Engineer: An arginine sits just past the end of a strand in our target, a bacterial universal stress protein. What does a minibinder make of it?

The target sequence: MYKRILVPVDGSSASLNGLDEAVRLAKTGGAALRVLHVVDGIAFVGEHSAFTADAESFRRSGKKMMDDVMSRVRKQPVRADSLIVENLTGRAADSIVKEARKWRADLIVMGTHGRRGFNRFVFGSDAELVVRTAQVPVLLVRGRARSTKAGARRKKKSR

The starting binder, 64 residues long: MSEFEKKYEKVLEKIDANEELTEEDKEVLKERLKNNPGGRFLEVPREQAEEVGKILAEAWEKLR

Computed backbone of the complex, before any changes:
Amino acid sequence: MYKRILVPVDGSSASLNGLDEAVRLAKTGGAALRVLHVVDGIAFVGEHSAFTADAESFRRSGKKMMDDVMSRVRKQPVRADSLIVENLTGRAADSIVKEARKWRADLIVMGTHGRRGFNRFVFGSDAELVVRTAQVPVLLVRGRARSTKAGARRKKKSR
Amino acid sequence: MSEFEKKYEKVLEKIDANEELTEEDKEVLKERLKNNPGGRFLEVPREQAEEVGKILAEAWEKLR
């Protein structure tokens, strides 16, 4: 079983879907969970546009999101903690891979909006770079079943 | 493309289509991880993430 699962979150529904599945995996295997949020520092240290976003505003928003997330995660029977890191390189994937190595994660779980299943994903993103550079397995979780009959209301009587 | 890679591609197609995996399919996934542990990833529908995650966990534990 995986011992330490790293789960990057950014508050999007995709990232929260990934978190939900990581929690299920951690419960099954008794793994420790680290919920990671990367604050994008490049938005306030960009060349001549350091004012595009207030770094304090990003930190505050990230903390609020993380508090909300962790209040739900802590209700689950899993060992979980959280970590917020600032990324000044403009690529959150660098921080994700660095933290996975530093914390000795055995698995990275990420949510995506991707729709490919041939061991490829079609959109350049932090997930793509993480997959290329991580030295541990990466499980990418797609939100809804792809190309489903949306008119059939994918709500199959809940489980 | 090798015979094993063809089997793996078919399993990926089943995962993408949210089809149930047979025991043979699960063994193909485990074997892939053993042969290529570094940089390994799978993209799965949310509905299959727990099942596939358990398969990877079993295979990964034997590699560690």

Analyst: That is target R142. Binder residues 40 to 44 pair backbone to backbone with the target stretch from V138 to R142, and the binder's third helix lies alongside. Every structure and outcome here is computed, with nothing measured. Each variant is compared with the parent, the best design so far.

Engineer: Should I expect E43->D with R46->H to leave binding intact, or change it?

Analyst: Change it, for the worse, the prediction says. Binder E43 packs on target L140 and forms a salt bridge with R142, while binder R46 reaches N17, D20 and E21. Shorter side chains may fall short of these partners, but the variant has no reliable pose, and neither swap can be singled out.

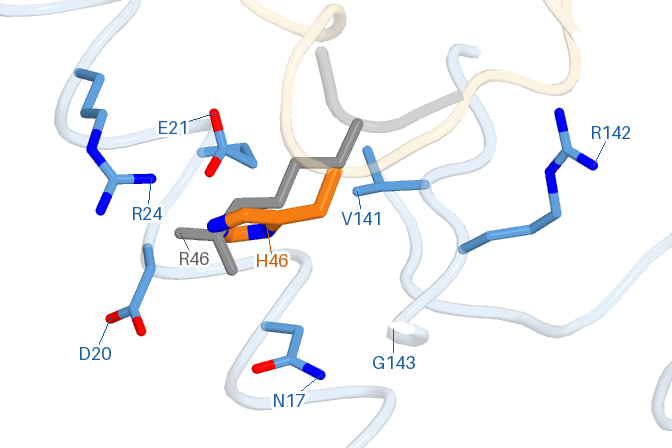
R46->H near target N17, D20, E21 and R24, with the old side chain gray, the new one orange and target residues blue. The close-ups each come from a single predicted structure, whose polar contacts are dashed; the text follows the consensus of the predictions, so the two can differ.

Engineer: In the model, does L56->Y tighten or loosen the complex?

Analyst: It loosens it. L56, on the third helix, only grazes target Y2 and L139. The tyrosine variant finds no dependable placement, perhaps because a rigid ring fits poorly there.

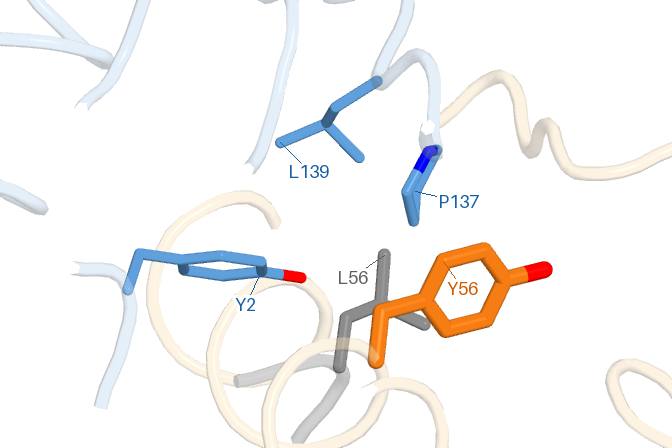
L56->Y beside target Y2, P137 and L139.

Engineer: Is the V44->Y variant a stronger or weaker binder than the parent?

Analyst: Weaker, as predicted. V44 packs on target L139, and its backbone hydrogen-bonds to L140 and R142. The variant's pose is uncertain, but tyrosine plausibly crowds the paired strands.

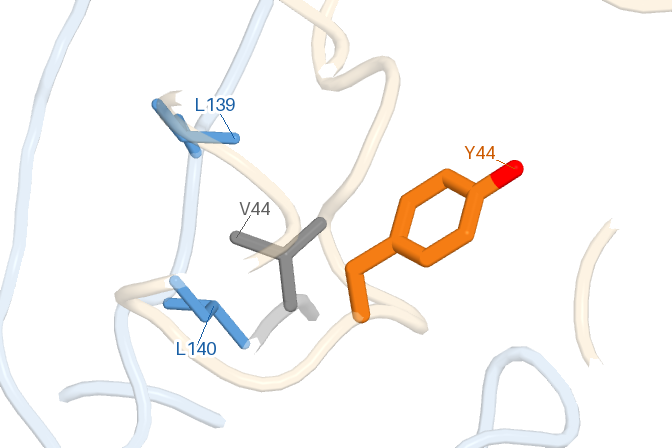
V44->Y laid onto the parent's pose, by target L139 and L140.

Engineer: Do Y8->K and E13->F together alter binding?

Analyst: They leave predicted binding about intact. Both sit on the binder's first helix, with no lasting target contact before or after.

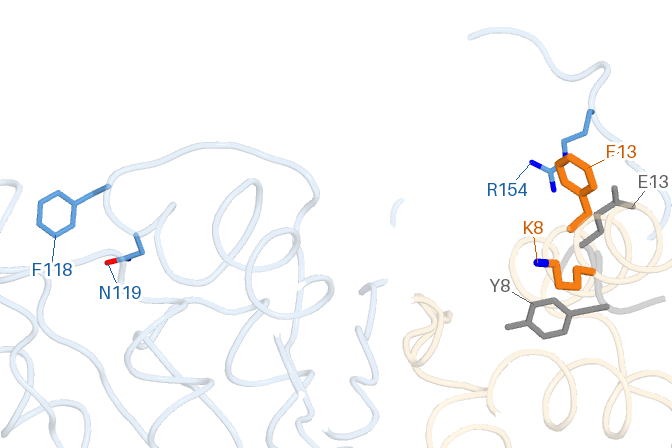
Y8->K and E13->F, with target F118, N119 and R154.

Engineer: Does P45->D tighten or loosen things?

Analyst: It loosens the modelled complex. P45, in the loop after the binder's strand, packs on target R142. Aspartate could in principle pair with that arginine, yet no clear pose emerges. Proline's rigidity may matter more than a charge.

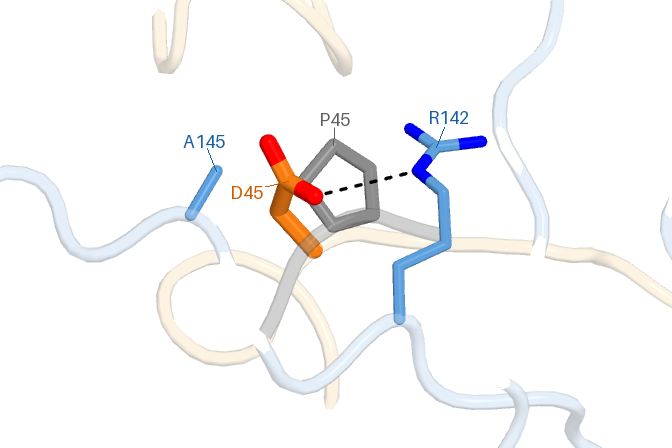
P45->D next to target R142 and A145.

Engineer: Stronger or weaker with E13->R and F41->L?

Analyst: Weaker in the prediction, with no trustworthy pose. E13 has no regular target partner, whereas F41, on the strand, covers target V131, V138 and L140. Losing the ring is a reasonable suspect, though the pair doesn't isolate it.

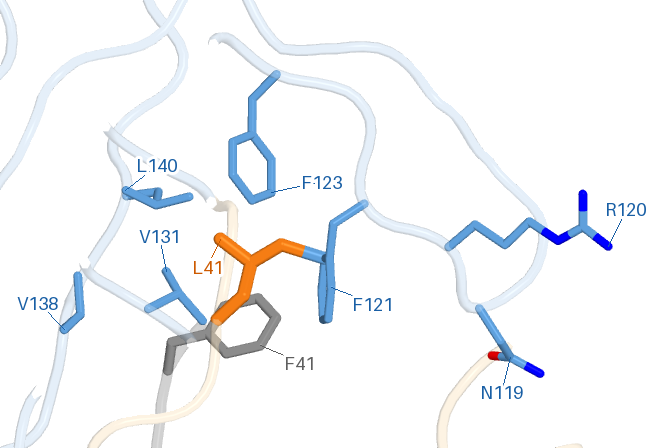
F41->L among target F121, F123, V131, V138 and L140.

Engineer: Should I expect D16->E to change binding?

Analyst: No, expect it to stay about level. This first-helix acid keeps its salt bridge to target R142 but loses a hydrogen bond involving the backbone. Elsewhere, binder V52 gains packing on L139, and W60 on D106 and Q135. Either acid seems to serve.

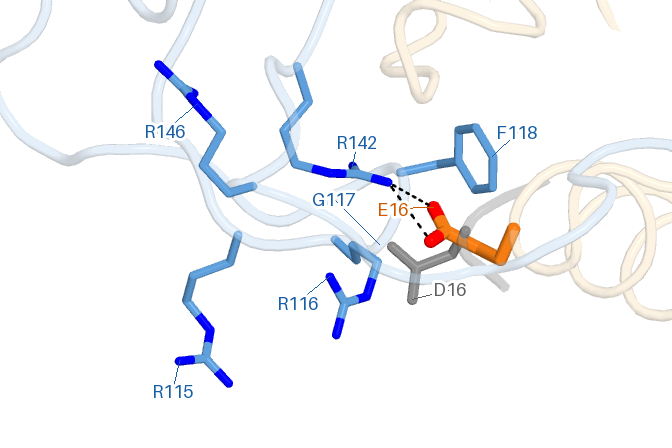
D16->E with target R115, R116, R142 and R146.

Engineer: Is the complex tighter or looser with L12->F?

Analyst: Looser in the model, and its pose is in doubt. L12, on the first helix, has no consistent target contact, so the contacts don't explain this.

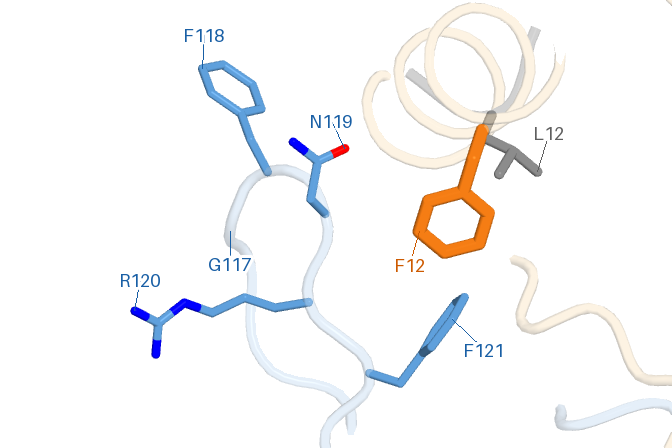
L12->F near target residues G117 to F121.

Engineer: How does E43->S with V44->Y compare with the parent?

Analyst: It is predicted to be weaker, without a settled pose. Serine gives up the charge that pairs with target R142, and tyrosine replaces the compact side chain on L139. V44->Y already does harm alone, so serine's share is unknown.

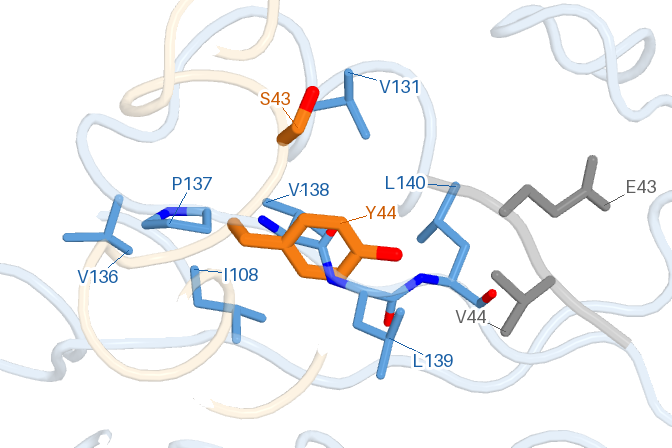
E43->S and V44->Y laid onto the parent's pose, near target V138, L139 and L140.

Engineer: Does L42->N preserve binding or change it?

Analyst: It changes predicted binding for the worse, leaving the placement unresolved. L42 bonds to target V138 and L140 through its backbone, which asparagine could also do. Leucine's side chain may help hold the strand in shape.

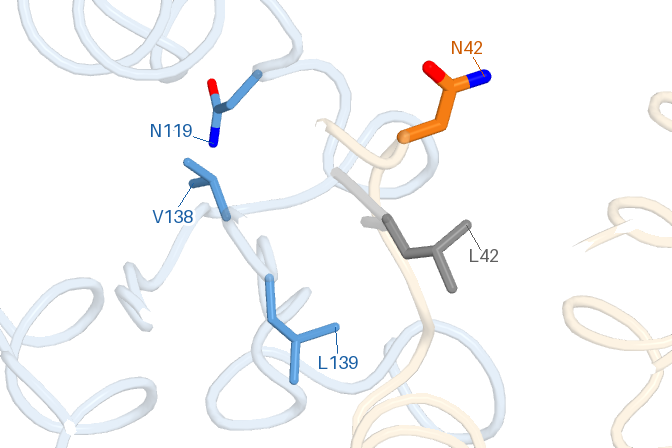
L42->N opposite target V138 and L139.

Engineer: Does R32->A tighten or loosen the complex?

Analyst: Neither; the modelled complex fares about the same. R32, on the second helix, has no persistent target contact to lose. The variant's pose is unreliable, though, so the tie is tentative.

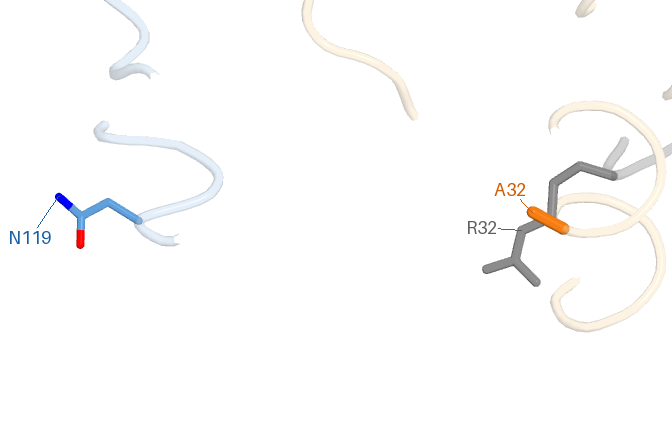
R32->A with target N119.

Engineer: Is A49->V stronger or weaker?

Analyst: Stronger by prediction, and it becomes the parent. A49, early in the third helix, packs on target E21. Valine keeps that and reaches V141, although binder F41 loses its packing on L140. The extra methyl groups may fill a small gap.

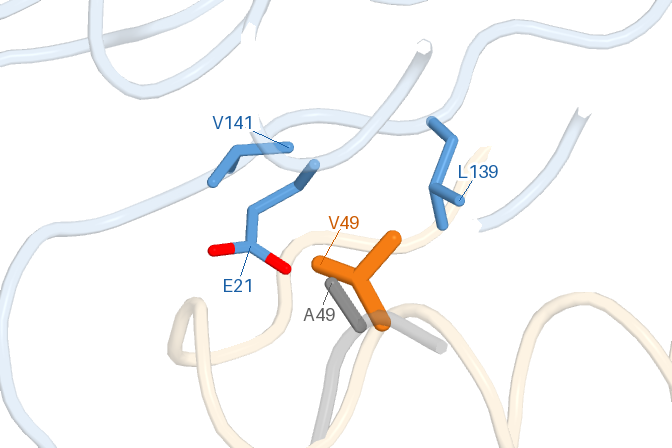
A49->V among target E21, L139 and V141.

Engineer: Would L56->M change binding?

Analyst: It should stay about intact in the model, so leucine stays. Both residues pack on target L139 in this parent. Unlike tyrosine, methionine is flexible and near leucine's size, which may be why it fits.

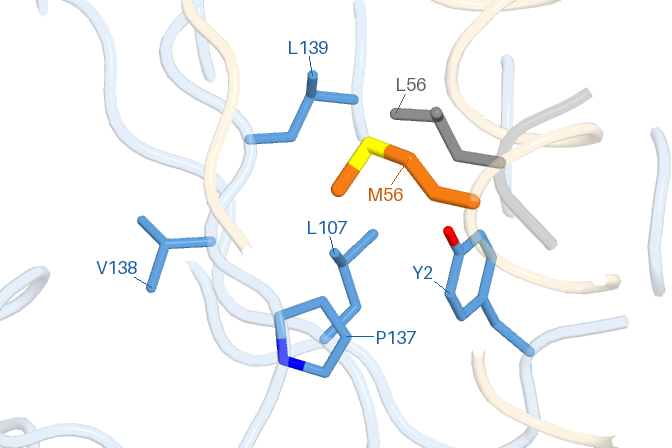
L56->M by target Y2, L107, P137 and L139.

Engineer: Tighter or looser with L42->V?

Analyst: Far looser, as computed, with no credible pose to show the backbone bonds to target V138 and L140. Valine is hydrophobic and suits strands, so those qualities are evidently not enough. Taken with the asparagine result, this suggests leucine's particular shape matters.

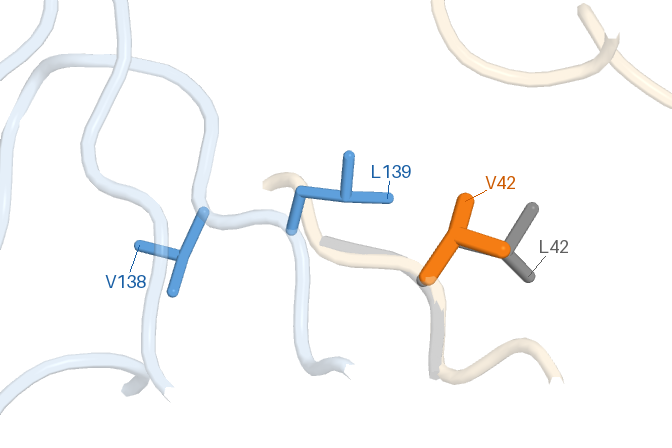
L42->V opposite target V138 and L139.

Engineer: Is A57->L a stronger or weaker binder?

Analyst: Far stronger in the prediction, and it is the new parent. A57, on the third helix, lies against target M1 and Y2. Leucine instead packs on K3, I5, L25, D106 and L107, and the pose shifts. The binder gives up contacts with M1 and Y2, while its L33 gains P137, L56 gains L107, and K54 hydrogen-bonds to T28. Leucine probably anchors the helix in a largely hydrophobic hollow that alanine cannot fill.

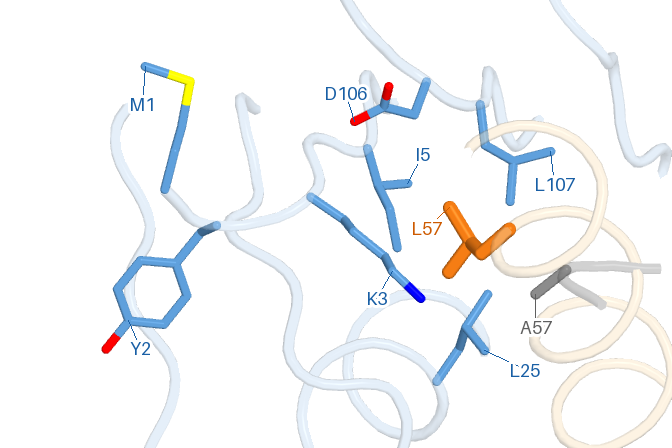
A57->L with target M1, Y2, K3, I5, L25, D106 and L107.

Engineer: What should I expect from G38->E with Q48->M?

Analyst: A predicted change for the better, and both carry forward. G38, in the loop before the strand, just brushes target V131, and Q48, on the third helix, has no stable partner. Neither replacement holds a target contact, so the gain is unexplained and can't be assigned to either.

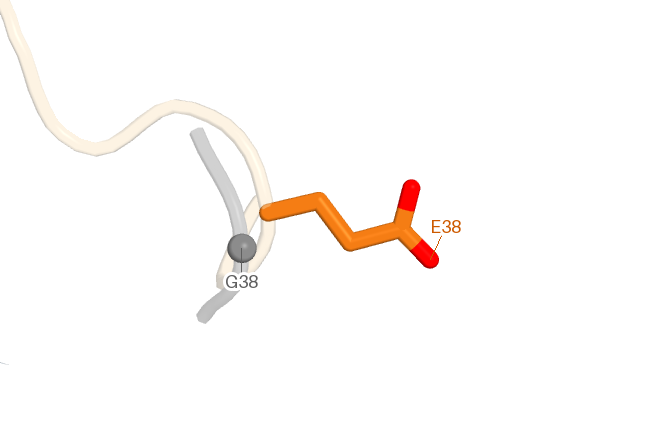
G38->E, with no target residue close enough to draw.

Engineer: Do A17->R and V49->A tighten or loosen the complex?

Analyst: Neither; it is about unchanged in the model, and the parent stays. Position 17, on the first helix, has no lasting contact either way. Alanine at 49 now packs on both target E21 and V141, as valine does. Binder E43 also gains F121 and F123, and R46 a salt bridge with D20. Valine may matter less since the pose shifted, though the accompanying swap clouds that.

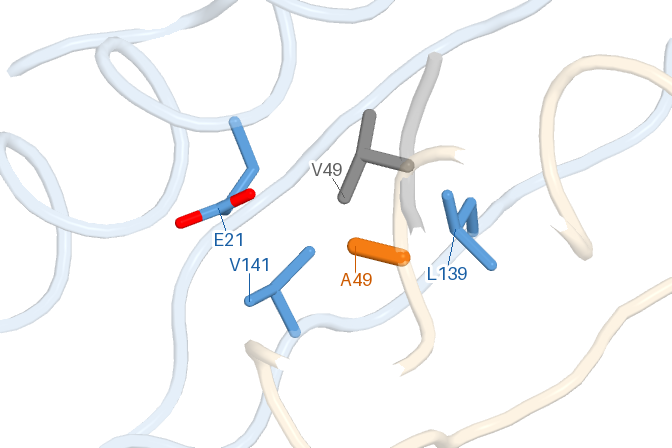
V49->A among target E21, L139 and V141.

Engineer: Is F41->L with K54->R stronger or weaker?

Analyst: Weaker, as modelled. Leucine at 41 keeps target V131 and V138 and adds L140. K54 hydrogen-bonds to T28 and packs on T28 and G29, and arginine trades all that for packing on L25. Binder L56 loses L139, while E47 gains R144 and W60 gains Q135. The lost hydrogen bond may contribute, but both variants containing F41->L fare worse, so either swap could be responsible.

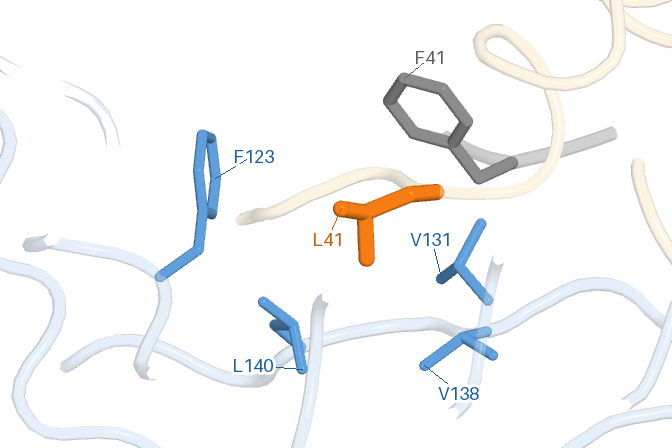
F41->L against target F123, V131, V138 and L140.

Engineer: Which design is best overall?

Analyst: The one carrying A49->V, A57->L, G38->E and Q48->M. It is predicted to bind far better than the start, with a confidently modelled interface.

Its sequence: MSEFEKKYEKVLEKIDANEELTEEDKEVLKERLKNNPEGRFLEVPREMVEEVGKILLEAWEKLR

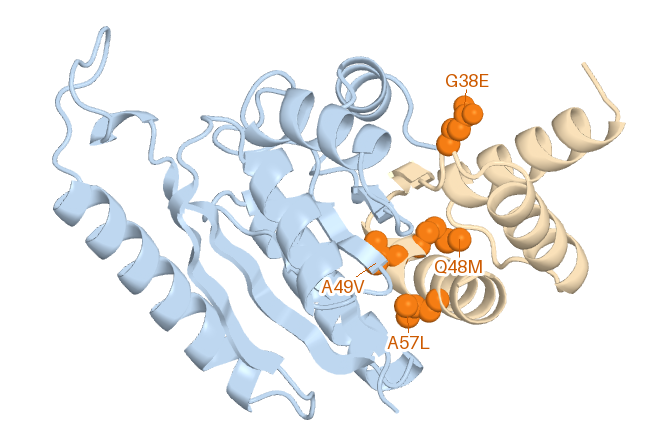
The whole final complex, with the target pale blue, the binder pale orange and side chains that differ from the start as orange spheres.

Engineer: So what does this target want from a binder?

Analyst: The predictions favor a strand paired with target V138 to R142, keeping leucine at binder position 42, compact valine at 44, proline at 45 and, less certainly, phenylalanine at 41. Target R142 is met by an acid at 16 and by packing from E43 and P45.

On the third helix, they favor leucine at 57 above all, set against target L25 and L107. Position 49 takes a small hydrophobic residue facing V141, and 56 takes leucine or methionine on L139. Around these, the best model has binder R46 and E61 paired with target E21 and K3, and R64 with D106. Binder E50 and K54 hydrogen-bond to T28, and W60 rests on P137.

The predictions discourage tyrosine at 44 or 56, asparagine or valine at 42, aspartate at 45, phenylalanine at 12, and shortening 43 and 46 together.